# Designing a minibinder against a MIP18 family-like protein

The target is a MIP18 family-like domain-containing protein from Chloroflexota.

Target sequence, possibly a single domain: MVTLAAHTLTRSLMENEAKFTWEIQKTNPEKYNDLIEALSGITDPELGYSITELGLVREIKLTEQGAYVRMILTTPYCPYGPAMLEETRKKVEKTLGVPTTMEFGVEPWTPDMMEDDLFDPEWGLLP

Starting binder sequence: NYYPYYDGKLYPYYNFLEYQAFIELLNNGVSDDIIDEALDELEDYFEENRPETPEEASEVGKEFAREYLERLRQ

In silico complex, binder last:
């Protein structure tokens, strides 16, 4: 009876997508994997996780003028914040092929926003 | 100064205002060099429009950027 290790991790990653949902995932689900793939390469240099793993991208939706992205940072004092915000906007714009605007969100980041397999209450953020 | 939160400790929510001003200018196609010039004015603008919440700071940053864009269009 062994249910741990890689099998459990793989299932948790698939189930973690229900933790929060972008509007574009509902309206244009065929775009979702392309967006995740494009954004997974953008990392927070201080934590070493991607912006998707950290749950920093709070919303992506299509608009009449193109697309809209709302993103937060793990701390408002992050020195790499401006570069990550612009890189995120550019990657969404390239992936969707439409003009894309960015909004910086004001809600505080919490570890609960991370993908479920990345946070352990005993250890905090896993390597 | 790469860590504006040291100045922001004297100016609560400064980073929210700064990042939102940055984003607004960037969304309007302003080059990095011009954005840097605009952000040099931001501390004085903060002192004249001191926010009391992160939400207000974001709105103040948007307003700064819109006013700056109007100056560029002259």

Every structure and every effect on binding described here is computed rather than measured.

## Helix 1 and the target surface from Pro82 to Phe104

What does Q20A do in the binder's helix 1? The starting design cannot be placed reliably on the target, so Gln20 has no contacts to assign. The candidate scores above the start and becomes the incumbent, the design on which further substitutions are made. Ala20 only grazes the target's Phe104, which suggests that a small side chain helps by letting the helix approach.

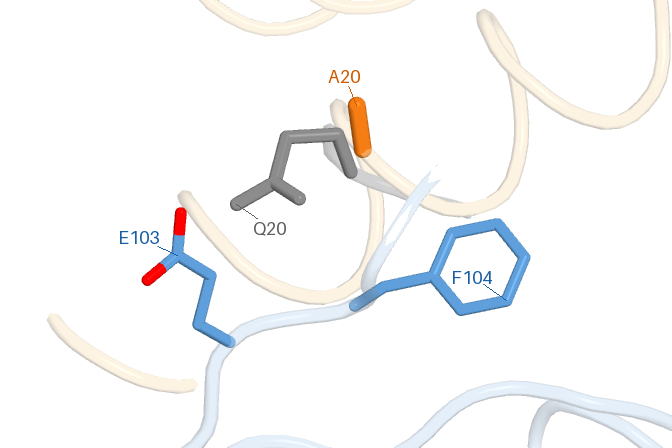
Q20A is shown near the target's Glu103 and Phe104, with the old side chain gray, the new one orange and target residues blue. These views use one predicted model apiece and draw its polar contacts as dashes; the description keeps to bonds found in a majority of the models.

How does L26Y fare, given that the binder's Leu26 rests against the target's Glu86? It is a poorer predicted binder than the incumbent and is dropped. The model no longer settles on a binding position, perhaps because a long, rigid ring does not fit where leucine does.

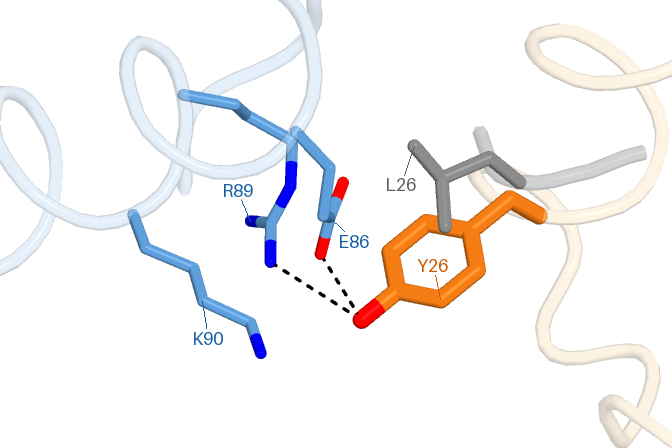
L26Y is shown with the target's Glu86, Arg89 and Lys90.

What happens when F22W enlarges the helix 1 ring that lies on the target's Pro82? The candidate scores about level with the incumbent, so Phe22 stays. Trp22 reaches both Pro82 and Leu85, while the binder's Ile23 trades the target's Leu85 for Phe104. The packing seems to be redistributed with little net gain.

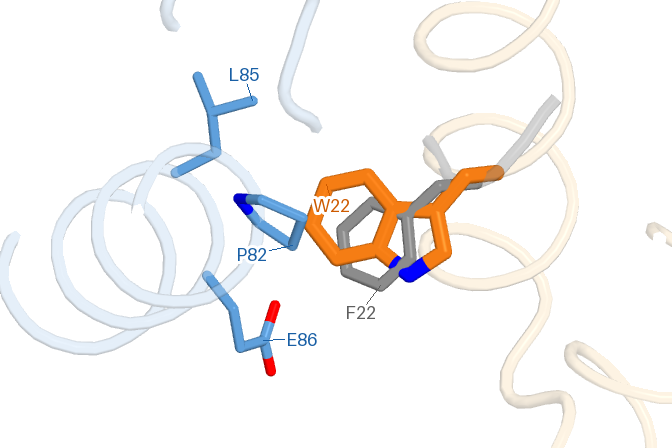
F22W is shown with the target's Pro82, Leu85 and Glu86.

What comes of Y19R? In helix 1, Tyr19 sits against the target's Leu73, Pro82 and Phe104 and hydrogen bonds to the backbone of Cys78. This candidate scores far below the incumbent and is discarded. It has no dependable placement on the target. Arginine can donate hydrogen bonds, but it probably puts a charge among nonpolar side chains that are better served by an aromatic ring.

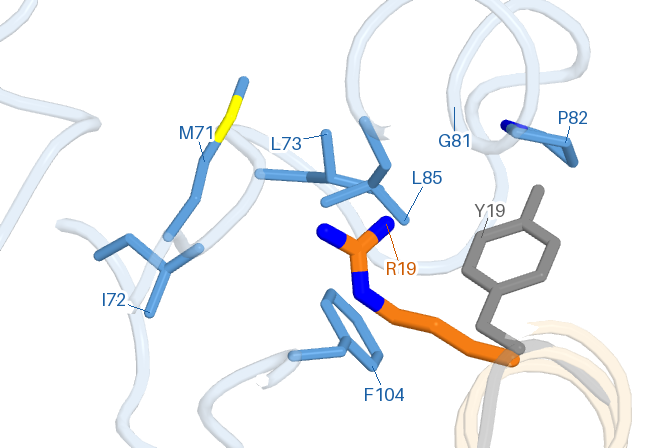
Y19R is laid onto the earlier design's pose, among the target's Met71, Ile72, Leu73, Gly81, Pro82, Leu85 and Phe104.

## The flanks near the target's Glu103 and Tyr77

Does K62L matter, when Lys62 in the binder's helix 3 only brushes the target's Glu103? The result is a poorer predicted binder, and lysine is retained. The arrangement of the complex becomes uncertain. So light a contact explains little, though the positive charge may attract Glu103 from a distance.

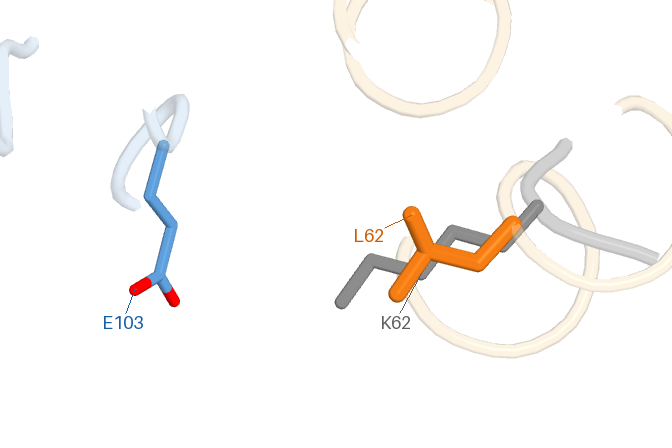
K62L is shown beside the target's Glu103.

How does the design respond to Y2S? Tyr2, in a binder loop, leans on the target's Pro76 and Tyr77 and makes a backbone hydrogen bond to Tyr77. Predicted binding is about unchanged, and the incumbent stands. Ser2 holds no lasting contact, while the binder's Pro54 now meets the target's Val106. Either that gain offsets the loss, or the loop contacts contribute little.

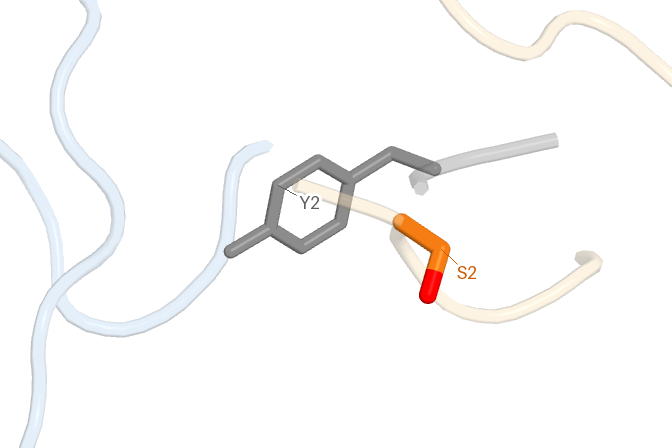
Y2S is shown with the old binder laid onto the new pose and no target residue close enough to draw.

## Helix 1 at the target's Met102 and Pro76–Tyr77 loop

What follows from I23V, which trims one carbon from a helix 1 side chain touching the target's Leu85 and Met102? The candidate scores far above the incumbent and replaces it. Val23 lies against Met102 and Glu103 on a target strand. The binder's Tyr19 also gains contact with the target's Pro76 and Leu85, and its Leu26 with Arg89. The smaller side chain plausibly lets the helix seat more closely while keeping this spot nonpolar.

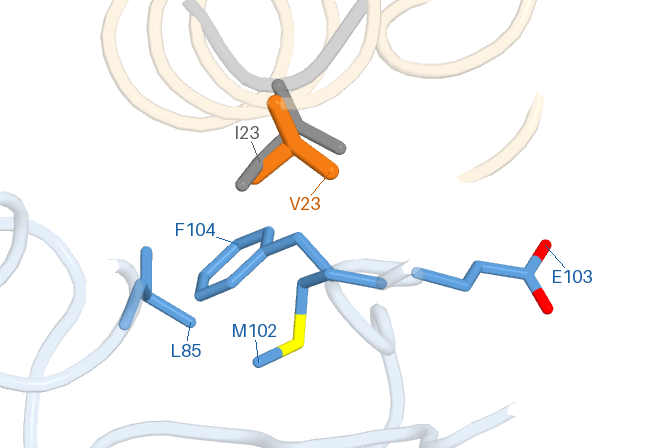
I23V is shown with the target's Leu85, Met102, Glu103 and Phe104.

What do G8P and P12A do together, early in helix 1, where neither Gly8 nor Pro12 touches the target consistently? They give a better predicted binder, and both are carried forward. The backbone of Pro8 hydrogen bonds to the target's Tyr77, and Ala12 nestles against Pro76 and Tyr77. Elsewhere in the binder, Tyr11 gains contact with the target's Tyr77, and Phe22 with Glu86. Tyr19 adds a hydrogen bond to the target's Pro76 backbone but leaves Gly81 and Leu85. Proline is usually easier to accommodate near the start of a helix, so moving it earlier may help, but neither substitution can be credited alone.

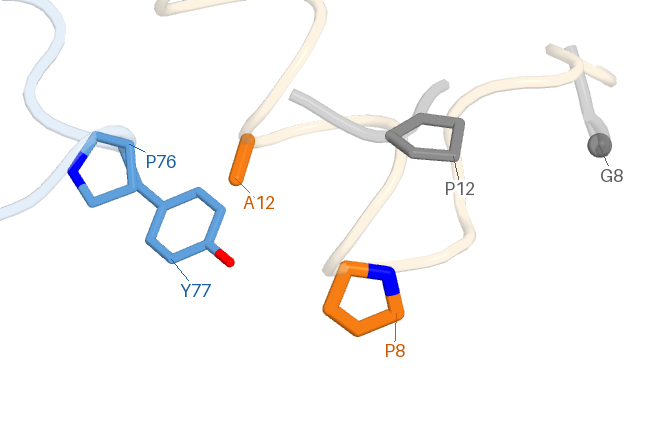
G8P and P12A are shown by the target's Pro76 and Tyr77, with the old binder laid onto the new pose.

## The binder's N-terminus and helix 3

Does N1S make a difference at the binder's first residue, a loop position with no persistent target contact? The two designs score about the same, and Asn1 remains. Ser1 finds no regular partner either, as might be expected for a polar exchange away from the interface.

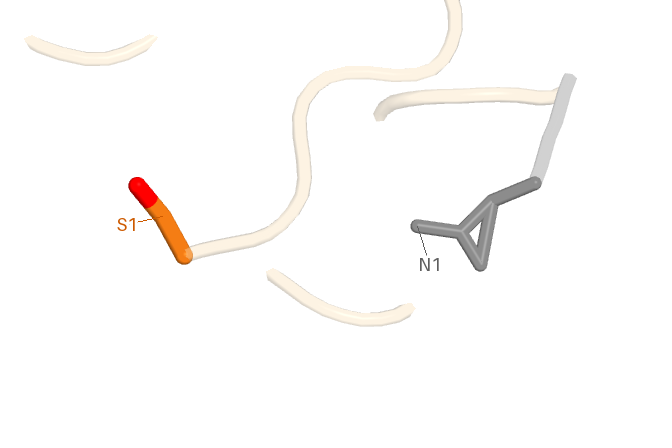
N1S is shown with the old binder laid onto the new pose and no target residue near enough to draw.

What about E55I, where Glu55 of helix 3 presses on the target's Val106? This is a far poorer predicted binder, so glutamate stays. Ile55 hardly reaches Val106, and the binder's Asn27 loses its packing against the target's Met102. Although isoleucine looks like a natural partner for valine, the longer, more flexible glutamate may span this gap better.

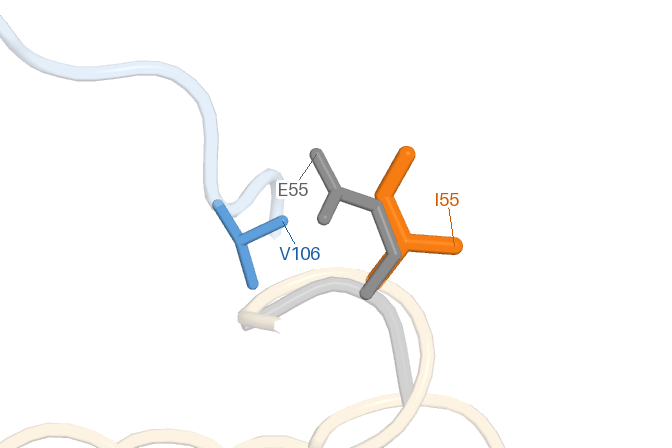
E55I is shown beside the target's Val106.

## Helix 1 across the target's Pro76, Pro82 and Leu85

How does F22Y fare, adding a hydroxyl to the binder ring that now contacts the target's Pro82 and Glu86? It scores far below the incumbent and is not kept. Tyr22 retains only Pro82. The binder's Leu26 and Asn27 stop packing against the target's Arg89 and Met102, respectively, and its Asp32 moves away from the like-charged Glu86. The hydroxyl may be awkward at a site suited to nonpolar packing, but the contacts do not clearly account for so large a drop.

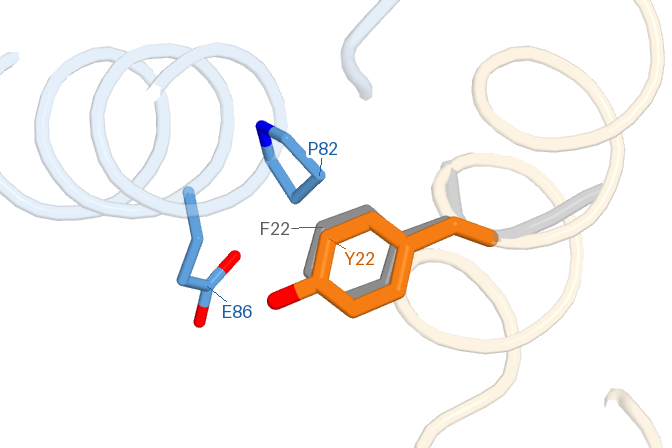
F22Y is shown with the target's Pro82 and Glu86.

What if V23I restores the original isoleucine, now that the binder's Val23 sits on the target's Leu85 and Met102? The candidate is a far poorer predicted binder, and valine is kept. Ile23 touches the same two residues, yet the Leu26, Asn27 and Asp32 pairings lost with F22Y disappear here too. Together with I23V, this suggests a tight space in which one extra carbon shifts the helix.

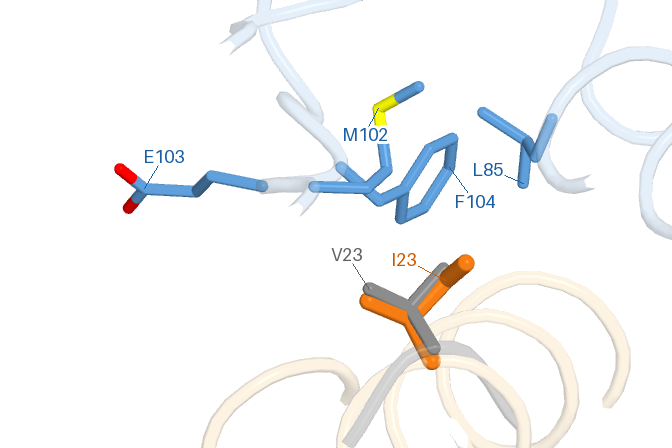
V23I is shown with the target's Leu85, Met102, Glu103 and Phe104.

What is the effect of N15Q? The binder's Asn15 touches the target's Pro76 and hydrogen bonds to its backbone. With glutamine the design scores below the incumbent, so Asn15 stays. Gln15 still touches Pro76 but lacks the hydrogen bond, probably because the longer side chain carries its amide out of position.

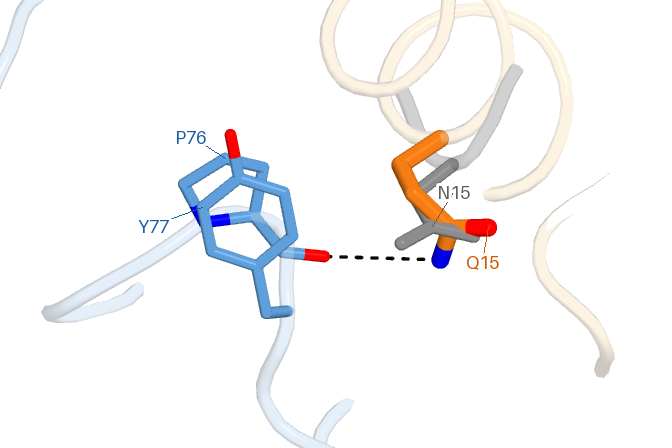
N15Q is shown with the target's Pro76 and Tyr77.

How does F22I compare, putting a branched aliphatic side chain in place of the binder's ring on the target's Pro82 and Glu86? It scores above the incumbent and takes over. Ile22 contacts Pro82 alone, and the binder's Tyr19 loses its hydrogen bond to the target's Pro76. The packing of Leu26 on Arg89 and of Asn27 on Met102 also goes, so those losses alone are unlikely to explain the F22Y and V23I results. A compact nonpolar group may suit Pro82, though no new contact accounts for the gain.

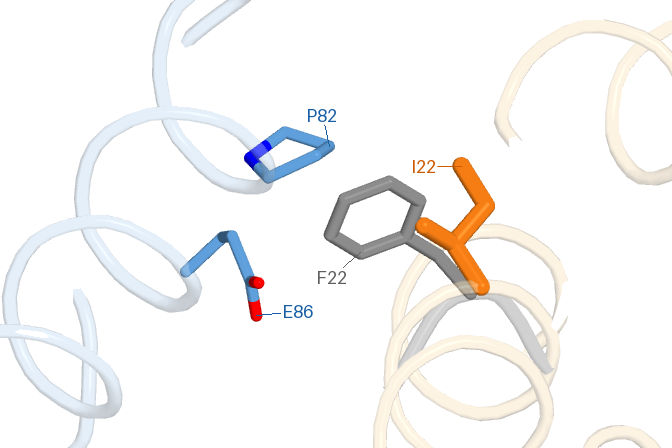
F22I is shown with the target's Pro82 and Glu86.

## The loop before helix 3 and the target strand at Thr101

Does anything change with T53S, in a binder loop where Thr53 has no sustained contact with the target? The candidate scores roughly even with the incumbent and is not adopted. Ser53 likewise stays off the target, so the missing methyl group seems to matter little.

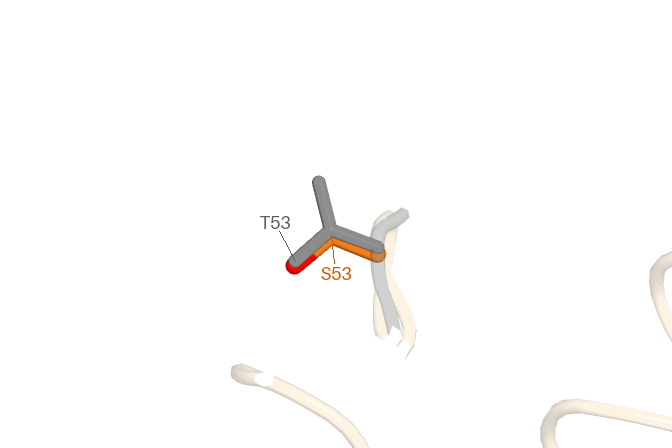
T53S is shown with no target residue close enough to draw.

What results from combining A20V and N27L in helix 1? Ala20 just skims the target's Phe104, while Asn27 lies against Thr101 and hydrogen bonds to the backbone of Met102. The pair makes a far poorer predicted binder and is set aside. No trustworthy binding position emerges. Valine may crowd Phe104, and a leucine side chain cannot form the hydrogen bond, but the two effects cannot be separated here.

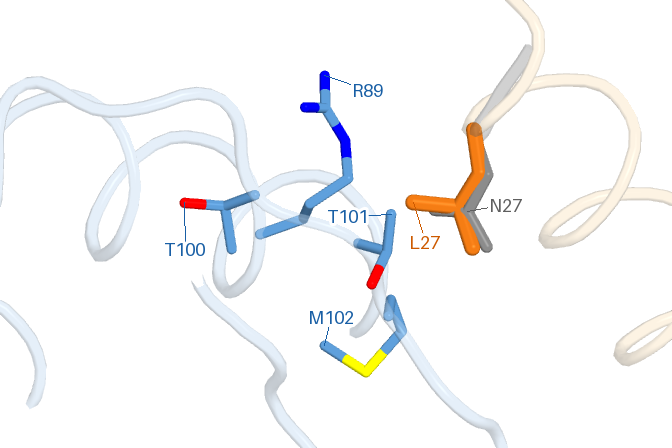
N27L is laid onto the earlier design's pose, near the target's Arg89, Thr100, Thr101 and Met102.

## The interface as a whole

The best design is the F22I candidate, which also carries G8P, P12A, Q20A and I23V. It scores far above the start, and its interface is predicted with confidence.

Final binder sequence: NYYPYYDPKLYAYYNFLEYAAIVELLNNGVSDDIIDEALDELEDYFEENRPETPEEASEVGKEFAREYLERLRQ

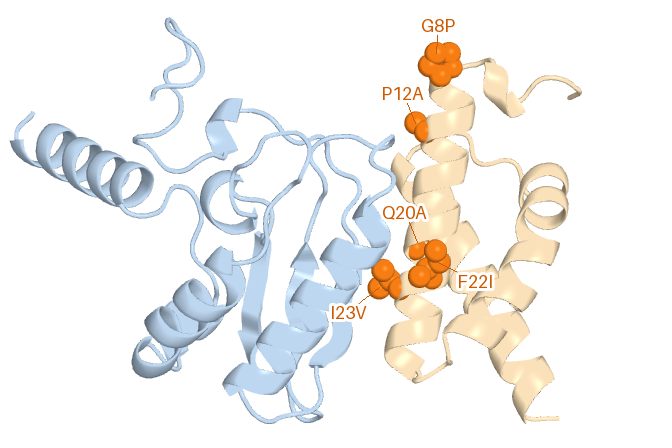
The whole final complex is shown with the target pale blue, the binder pale orange and the side chains that differ from the start as orange spheres.

The predictions favor a binder that lays one helix across the target's largely nonpolar surface. At its center, the binder's Tyr19 puts an aromatic ring against Leu73, Pro82 and Phe104 and hydrogen bonds to the Cys78 backbone. The binder's Phe16, never varied, covers Pro76, Phe104 and Val106. Around these rings, modest nonpolar side chains do best: alanine at position 20, isoleucine at 22 over Pro82, valine at 23 over Leu85 and Met102, and leucine at 26 beside Glu86.

Toward the ends of the helix, the models pair close packing with hydrogen bonds. The binder's Pro8, Tyr11 and Ala12 meet the target's Pro76–Tyr77 loop, and the short amides of Asn15 and Asn27 reach the target backbone at Pro76 and Met102. From helix 3, Pro54 and Glu55 rest on the target's Val106. Binder positions 1, 2 and 53 tolerate serine.

The predictions disfavor arginine at binder position 19, tyrosine at 22 or 26, an extra carbon at 15 or 23, and the combination of Val20 with Leu27. They also disfavor the hydrophobic replacements tried for Glu55 and Lys62. Against this target, the size and reach of a side chain appear to count for more than added hydrophobicity.